# Minibinder designs against a D-alanyl-D-alanine dipeptidase

The target was a D-alanyl-D-alanine dipeptidase from Verrucomicrobiaceae, and its site consisted mostly of loops rich in aromatic residues.

Target sequence: MMCLMLLVALPLPPRLAADDSKPAPPPSPTSFKPGHEFVEVSSMIPSIVISLPYATDQNFFKKRFYASNTCLLRRSVVDRLAAVQKELAAQGLGLKIWDGYRPRSVQYEFWKTLPDPNYVADPVKGSRHNRGAAVDLTLIDLMSGEELPMPTGYDDFTPKAAADFKLVSPEVLKNRTLLQEVMVKHGFVIFPSEWWHFDAKGWEEFPLENFSPEEYVKSQNGSQKSQAKTQEYKALNSPKN

Starting 68-residue minibinder: MSLAIQLELLERIFEQMRGDMSPEDRRAMRELLRRMRDAVERDDEAAYQEANSRFSAIWRASGGRPIH

In silico complex, binder last:
Amino acid sequence: MMCLMLLVALPLPPRLAADDSKPAPPPSPTSFKPGHEFVEVSSMIPSIVISLPYATDQNFFKKRFYASNTCLLRRSVVDRLAAVQKELAAQGLGLKIWDGYRPRSVQYEFWKTLPDPNYVADPVKGSRHNRGAAVDLTLIDLMSGEELPMPTGYDDFTPKAAADFKLVSPEVLKNRTLLQEVMVKHGFVIFPSEWWHFDAKGWEEFPLENFSPEEYVKSQNGSQKSQAKTQEYKALNSPKN
Amino acid sequence: MSLAIQLELLERIFEQMRGDMSPEDRRAMRELLRRMRDAVERDDEAAYQEANSRFSAIWRASGGRPIH
Repeated sequence: MMCLMLLVALPLPPRLAADDSKPAPPPSPTSFKPGHEFVEVSSMIPSIVISLPYATDQNFFKKRFYASNTCLLRRSVVDRLAAVQKELAAQGLGLKIWDGYRPRSVQYEFWKTLPDPNYVADPVKGSRHNRGAAVDLTLIDLMSGEELPMPTGYDDFTPKAAADFKLVSPEVLKNRTLLQEVMVKHGFVIFPSEWWHFDAKGWEEFPLENFSPEEYVKSQNGSQKSQAKTQEYKALNSPKN
Repeated sequence: MSLAIQLELLERIFEQMRGDMSPEDRRAMRELLRRMRDAVERDDEAAYQEANSRFSAIWRASGGRPIH
């Protein structure tokens, strides 16, 4: 008797695809306190590698949550990260970012996918990622782009992922220690349960956010600058009567 | 179903940790996953949640942590 995989193409209730009660994402913010503005990390740090598993289905949830590989962080956080990247580059190393700003709605999607507090943190409090003030990352060799050996891969929820897990090879210990020391030196704080996760010191000052990274980047980009320049040109050259 | 998707995720959680657990805990968690699969097949949410309650207890006792 053949084992039939009946899970494939079971009718997903059309309700999820046609849920009109789901609120539209809020509009992109138009202003921030100084240093709170969001910036695209790769624009500020061209040598950094952005590789967001949540922009793919190759993640713990097997589900795409981000529309693109766009990584935002608060300006003041990116400034610190640039200093980290510069110091690492002197050693032939660099950073690969696995996550940065995570819209608060995505935190609720994690919960909706697995609504069980044993496995997913309650999204009501939000995440430091929702503030644009936390980053998940690892070390790479700048020339090859290959990740340095670390205690675990990304999103390992076992004790091996702890920032101080002891049963690691000398090479892994060296790499994790280097990452921790350079990040702490430049104003980040170790997260005890996740070796890859760092909070920016002072993260509490940044509010939770829920705007689309892609819409935000578009709002900051050239189509608005082009229209503003066109409007200025037209205004300057209009007949005076 | 929603339970089928949740079970798939619990199977991934088990795979992350099984190499580091006692043989007894590994066997217990594997049996509980089997019971959850049977419950999904029967659409028996009560049986699913009972098995998951025991599964999550072993997971947490072994140092498992929720996703942030």

The binder's first and third helices and C-terminal tail faced target Phe60, Phe61 and the stretches Leu114–Ala121 and Asp155–Lys160. All structures and effects on binding were computed from a model's assessment of the interface, not measured. Each design was made from, and compared with, the best so far, called the parent sequence.

1. With R12M and M17Q, the modelled interface deteriorated. In helix 1, Arg12 had hydrogen-bonded to the backbone of target Phe60, and Met17 had rested on target Thr158. Methionine cannot replace that hydrogen bond, but the binder could not be placed reliably, leaving the cause uncertain.

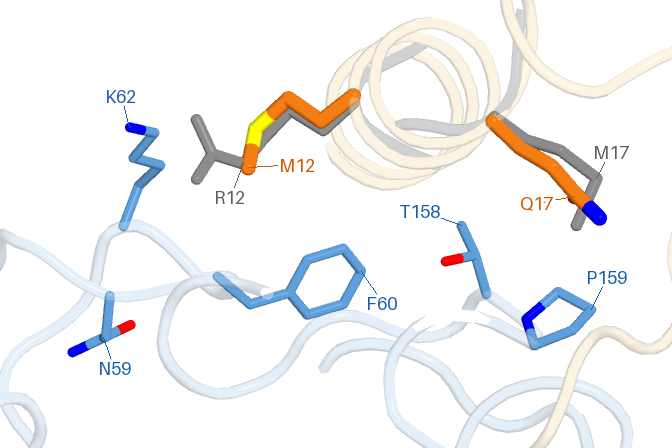
R12M and M17Q near target Phe60, Lys62 and Thr158, with old side chains gray, new ones orange and target residues blue. The close-ups each come from a single predicted structure, whose polar contacts are dashed; the text counts only contacts that most of the models share.

2. D20Q was predicted to be helpful, and the design became the parent sequence. Asp20 in helix 1 had formed a salt bridge with target Lys160. Gln20 still lay against that lysine and also touched and hydrogen-bonded to target Thr158, while binder Met17 reached target Pro159. The longer, neutral side chain apparently offered more than the charge pair had.

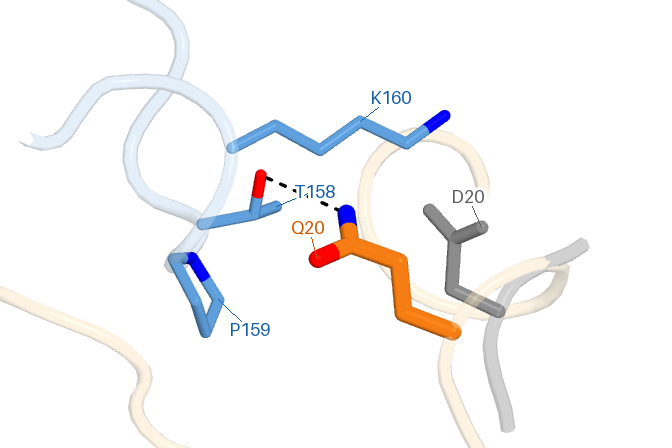
D20Q beside target Thr158, Pro159 and Lys160.

3. R60A with H68F made the modelled interaction weaker. Ala60 kept little of the arginine's contact with target Asn118. The terminal His68 had sat against target Ala121 and Phe191, whereas Phe68 lay among target Tyr54, Phe60, Phe61, Phe110 and Phe157. The binder shifted, and its Gln16 and Asn52 lost hydrogen bonds, which may have outweighed the new aromatic packing.

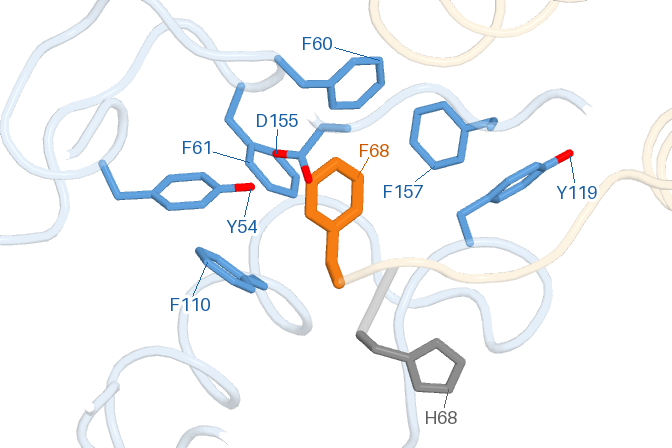
H68F with target Tyr54, Phe60, Phe61, Phe110 and Phe157.

4. Q6W, R12E, R60I and S62N together were predicted to be very damaging. Gln6 had touched target Leu114, Arg12 target Phe60, and Arg60 target Asn118. Glu12 might have complemented nearby target Lys62, but no dependable binding mode emerged.

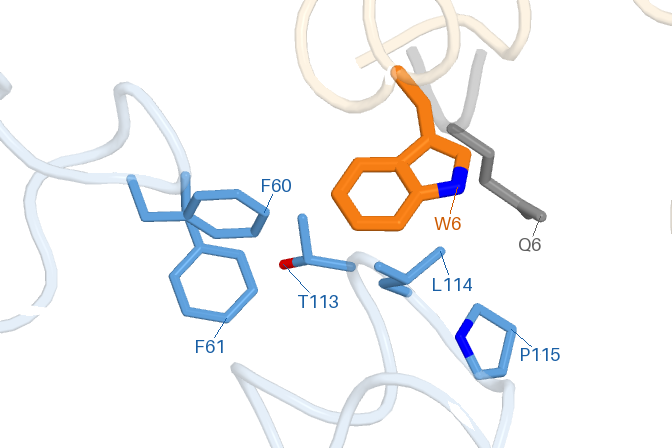
Q6W, laid onto the earlier design's pose, near target Leu114 and Pro115.

5. With S56A and H68N, the modelled interface improved greatly, and both swaps were kept. Ala56 in helix 3 gave up serine's hydrogen bond to target Asn118 but stayed against it, and binder Trp59 gained a hydrogen bond to that residue's backbone. Asn68 retained the backbone bond to target Arg102 and contact with target Ala121, shedding histidine's other contacts. Smaller side chains may have let the binder settle, though neither swap was tested alone.

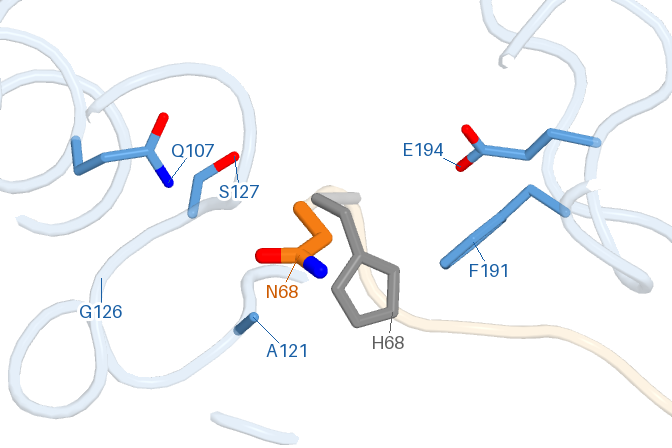
H68N near target Gln107, Ala121, Ser127 and Phe191.

6. The modelled interaction got much weaker with L9I, R12W, I13T and S62D, and the binder's position became uncertain. Leu9, Arg12 and Ile13 had all lain against target Phe60. Reshaping this helix face, including putting polar threonine against aromatic rings, plausibly spoiled the fit.

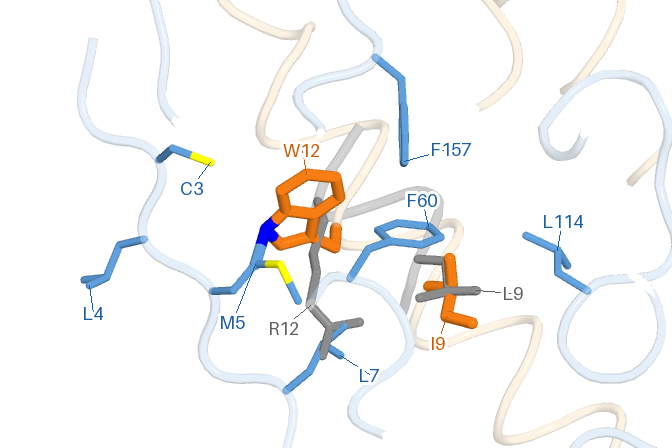
R12W and L9I with target Phe60, Leu114, Phe157 and N-terminal residues.

7. Q16K, Q20K, A56G and N68K were predicted to be very harmful as a set. Lys68 formed salt bridges with target Asp136 and Asp155 but approached the like-charged target Arg102. Lys16 lost glutamine's hydrogen bonds to the backbone of target Asp155 and Phe157, and Lys20 lost those to target Thr158 and Lys160. Gly56 only grazed target Asn118. The new charge pairs apparently could not compensate.

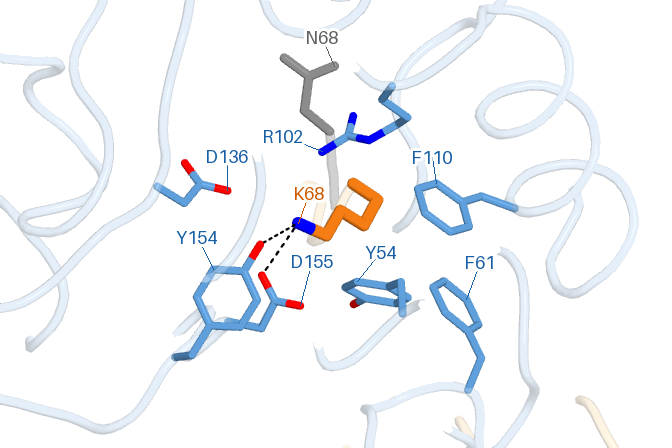
N68K among target Arg102, Asp136, Tyr154 and Asp155.

8. M1G, I13L, Q20L and I67L made the modelled interaction stronger, and all entered the parent sequence. Leu13 kept contact with target Phe60 and Tyr119 and added target Phe157. Leu20 traded hydrogen bonds for packing against target Pro159 and Lys160. Leu67 exchanged target Phe60 and Val120 for Phe110 while keeping its backbone bonds, and Gly1 made no lasting contact. Better nonpolar fit was a likely reason, though no single swap could be credited.

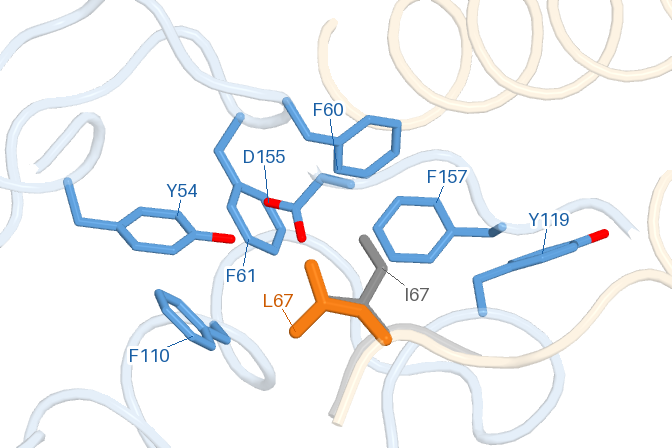
I67L among target Phe60, Phe61, Phe110 and Phe157.

9. With L9K, L10A, R12M and Q16F, the modelled interface deteriorated sharply, leaving no trustworthy placement. Leu9 had covered target Phe60, Phe61 and Leu114, and Leu10 had met target Tyr119. A charge in that greasy patch, a shorter neighbor and the removal of two hydrogen-bonding side chains could each have contributed.

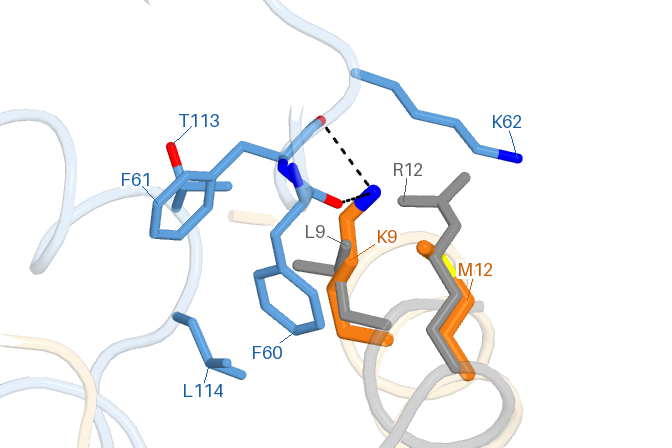
L9K and R12M near target Phe60, Phe61, Lys62 and Leu114.

10. L20I was predicted to be harmless but brought no clear gain, so Leu20 stayed. Both isomers lay against target Pro159 and Lys160, suggesting that branching mattered little here.

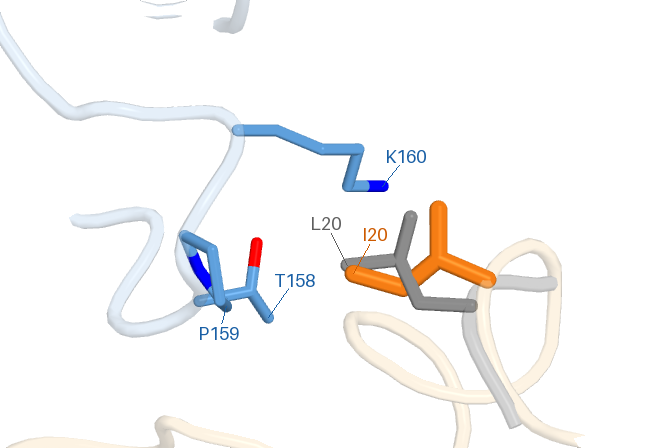
L20I beside target Thr158, Pro159 and Lys160.

11. S62V and G63L made the modelled interaction far weaker, with no reliable pose. Ser62 and Gly63, where helix 3 gave way to the tail, had only brushed the target around Pro159. Such light contacts did not explain the loss, but the turn may have needed glycine's flexibility.

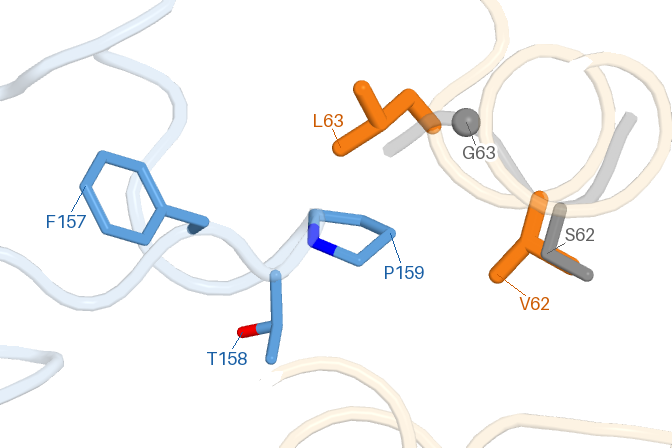
G63L and S62V near target Phe157, Thr158 and Pro159.

12. The combination of L10I, A57P, W59F and R65H was predicted to be damaging. Ile10 added contact with target Leu114, and His65 with target Glu194. However, Phe59 lost tryptophan's hydrogen bond to the backbone of target Asn118 and its reach to target Phe157. Pro57 made no steady contact but may have strained helix 3.

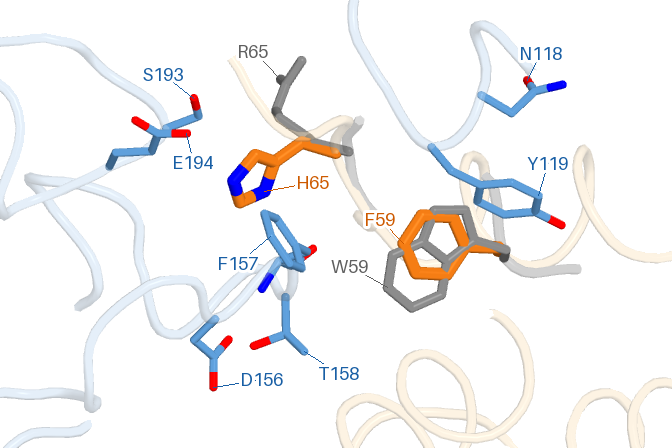
R65H and W59F with target Asn118, Tyr119, Phe157 and Glu194.

13. R60N and P66Q were predicted to be tolerated, and the parent sequence stood. Asn60 preserved a hydrogen bond to target Asn118. Gln66 kept proline's contacts with target Tyr119 and Val120 and bonded to the backbone of target Pro117, without evident net benefit.

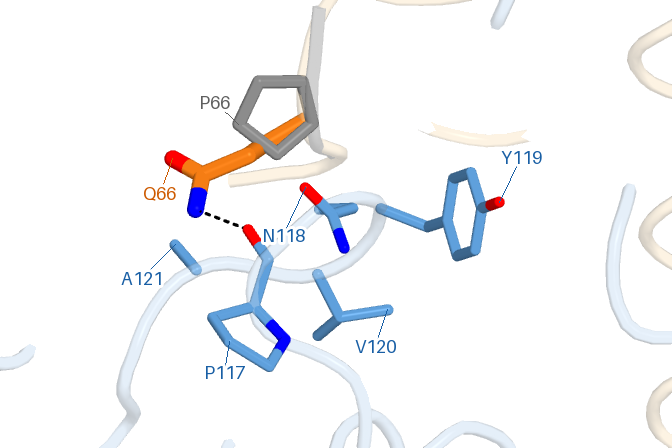
P66Q along target Pro117 to Ala121.

14. With G63V alone, the modelled interface deteriorated severely. Neither residue made more than glancing contact around target Pro159. As with Leu63 earlier, the likely problem was the backbone, since glycine can adopt turn conformations that are costly for other residues.

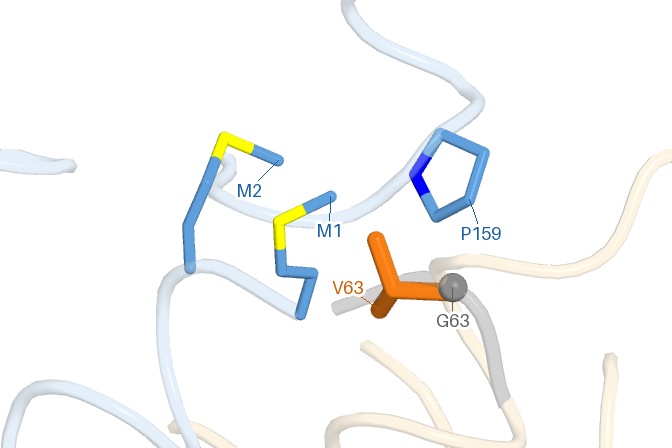
G63V, with the old binder laid onto the new pose, near target Met1, Met2 and Pro159.

15. R12K, Q16Y, F55M and G64A were predicted to be very harmful, and the binder had no well-defined placement. Arg12 and Gln16 had bonded to the target backbone, Phe55 had leaned on target Tyr119, and Gly64 had skimmed target Phe157. Keeping a positive charge at position 12 was not enough in this combination.

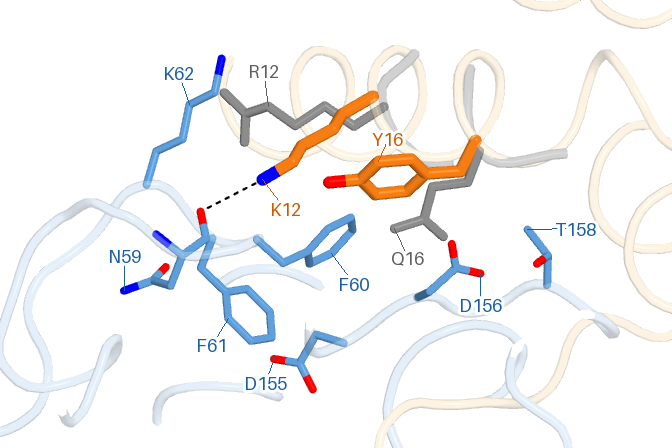
Q16Y and R12K near target Phe60, Lys62, Asp155 and Asp156.

16. The modelled interaction got weaker with Q6M and N68W. Met6 kept target Leu114 and added target Pro115, while Trp68 kept the backbone bond to target Arg102 and added target Ala121. These contacts did not account for the decline.

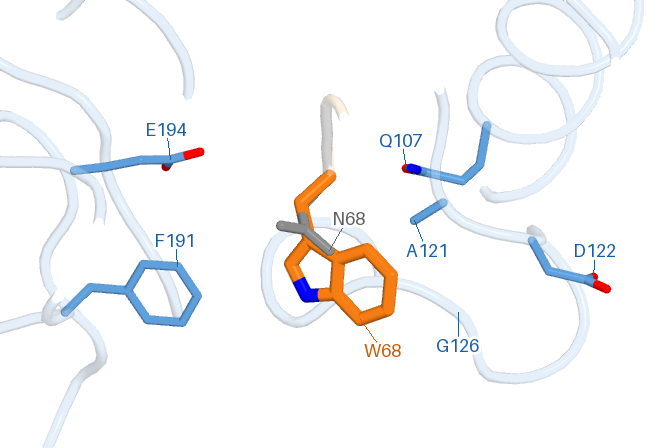
N68W near target Gln107, Ala121 and Phe191.

17. P23D left the modelled interface essentially unchanged and was not carried forward. Neither residue at this helix 2 position made sustained contact with the target.

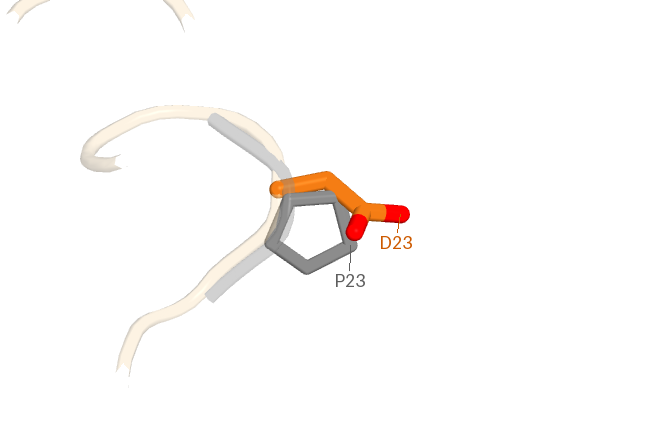
P23D, with no target residue close enough to draw.

18. L13M with L20K was predicted to be harmful. Met13 met the same target aromatics as leucine. Lys20 lost target Pro159 and stayed beside target Lys160, which no longer bonded to the backbone of binder Gln16. Lost packing and charge repulsion were plausible causes, though the swaps were not separated.

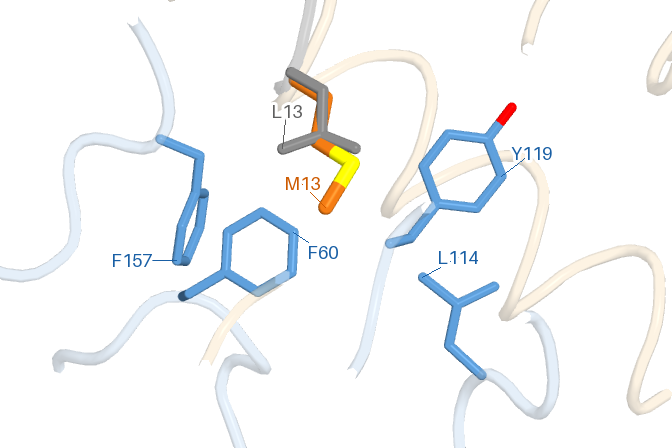
L13M among target Phe60, Leu114, Tyr119 and Phe157.

Design 8 was the best overall, carrying M1G, I13L, D20L (by way of glutamine), S56A, I67L and H68N. Its interface was confidently modelled and predicted to be far better than that of the start.

Final sequence: GSLAIQLELLERLFEQMRGLMSPEDRRAMRELLRRMRDAVERDDEAAYQEANSRFAAIWRASGGRPLN

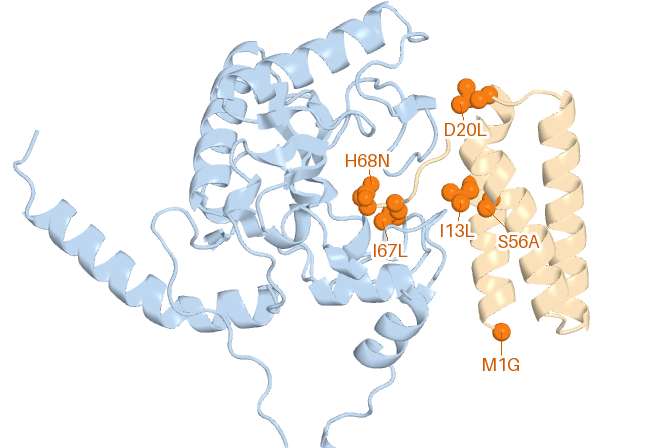
The final complex, with the target pale blue, the binder pale orange and side chains that differ from the start as orange spheres.

The predictions favored a nonpolar helix 1 face, with Leu9, Leu10 and Leu13 covering target Phe60, Phe61, Leu114, Tyr119 and Phe157, and with Met17 and leucine or isoleucine at position 20 against target Pro159. Binder Arg12 and Gln16 tied this face to the target backbone. Every design replacing either fared worse, although neither was changed alone.

On helix 3, the favored set was Asn52, Phe55, a small Ala56 and Trp59, supplying hydrogen bonds and packing around target Asn118 and Tyr119. The tail bonded through the backbones of Arg65, Leu67 and Asn68, with Leu67 tucked among target phenylalanines.

The predictions argued most directly against replacing binder Gly63. Combined swaps also cautioned against lysine at position 20, bulky residues at 68 and polar ones at 9 or 13. Extra contacts or salt bridges did not by themselves ensure a stronger modelled interaction.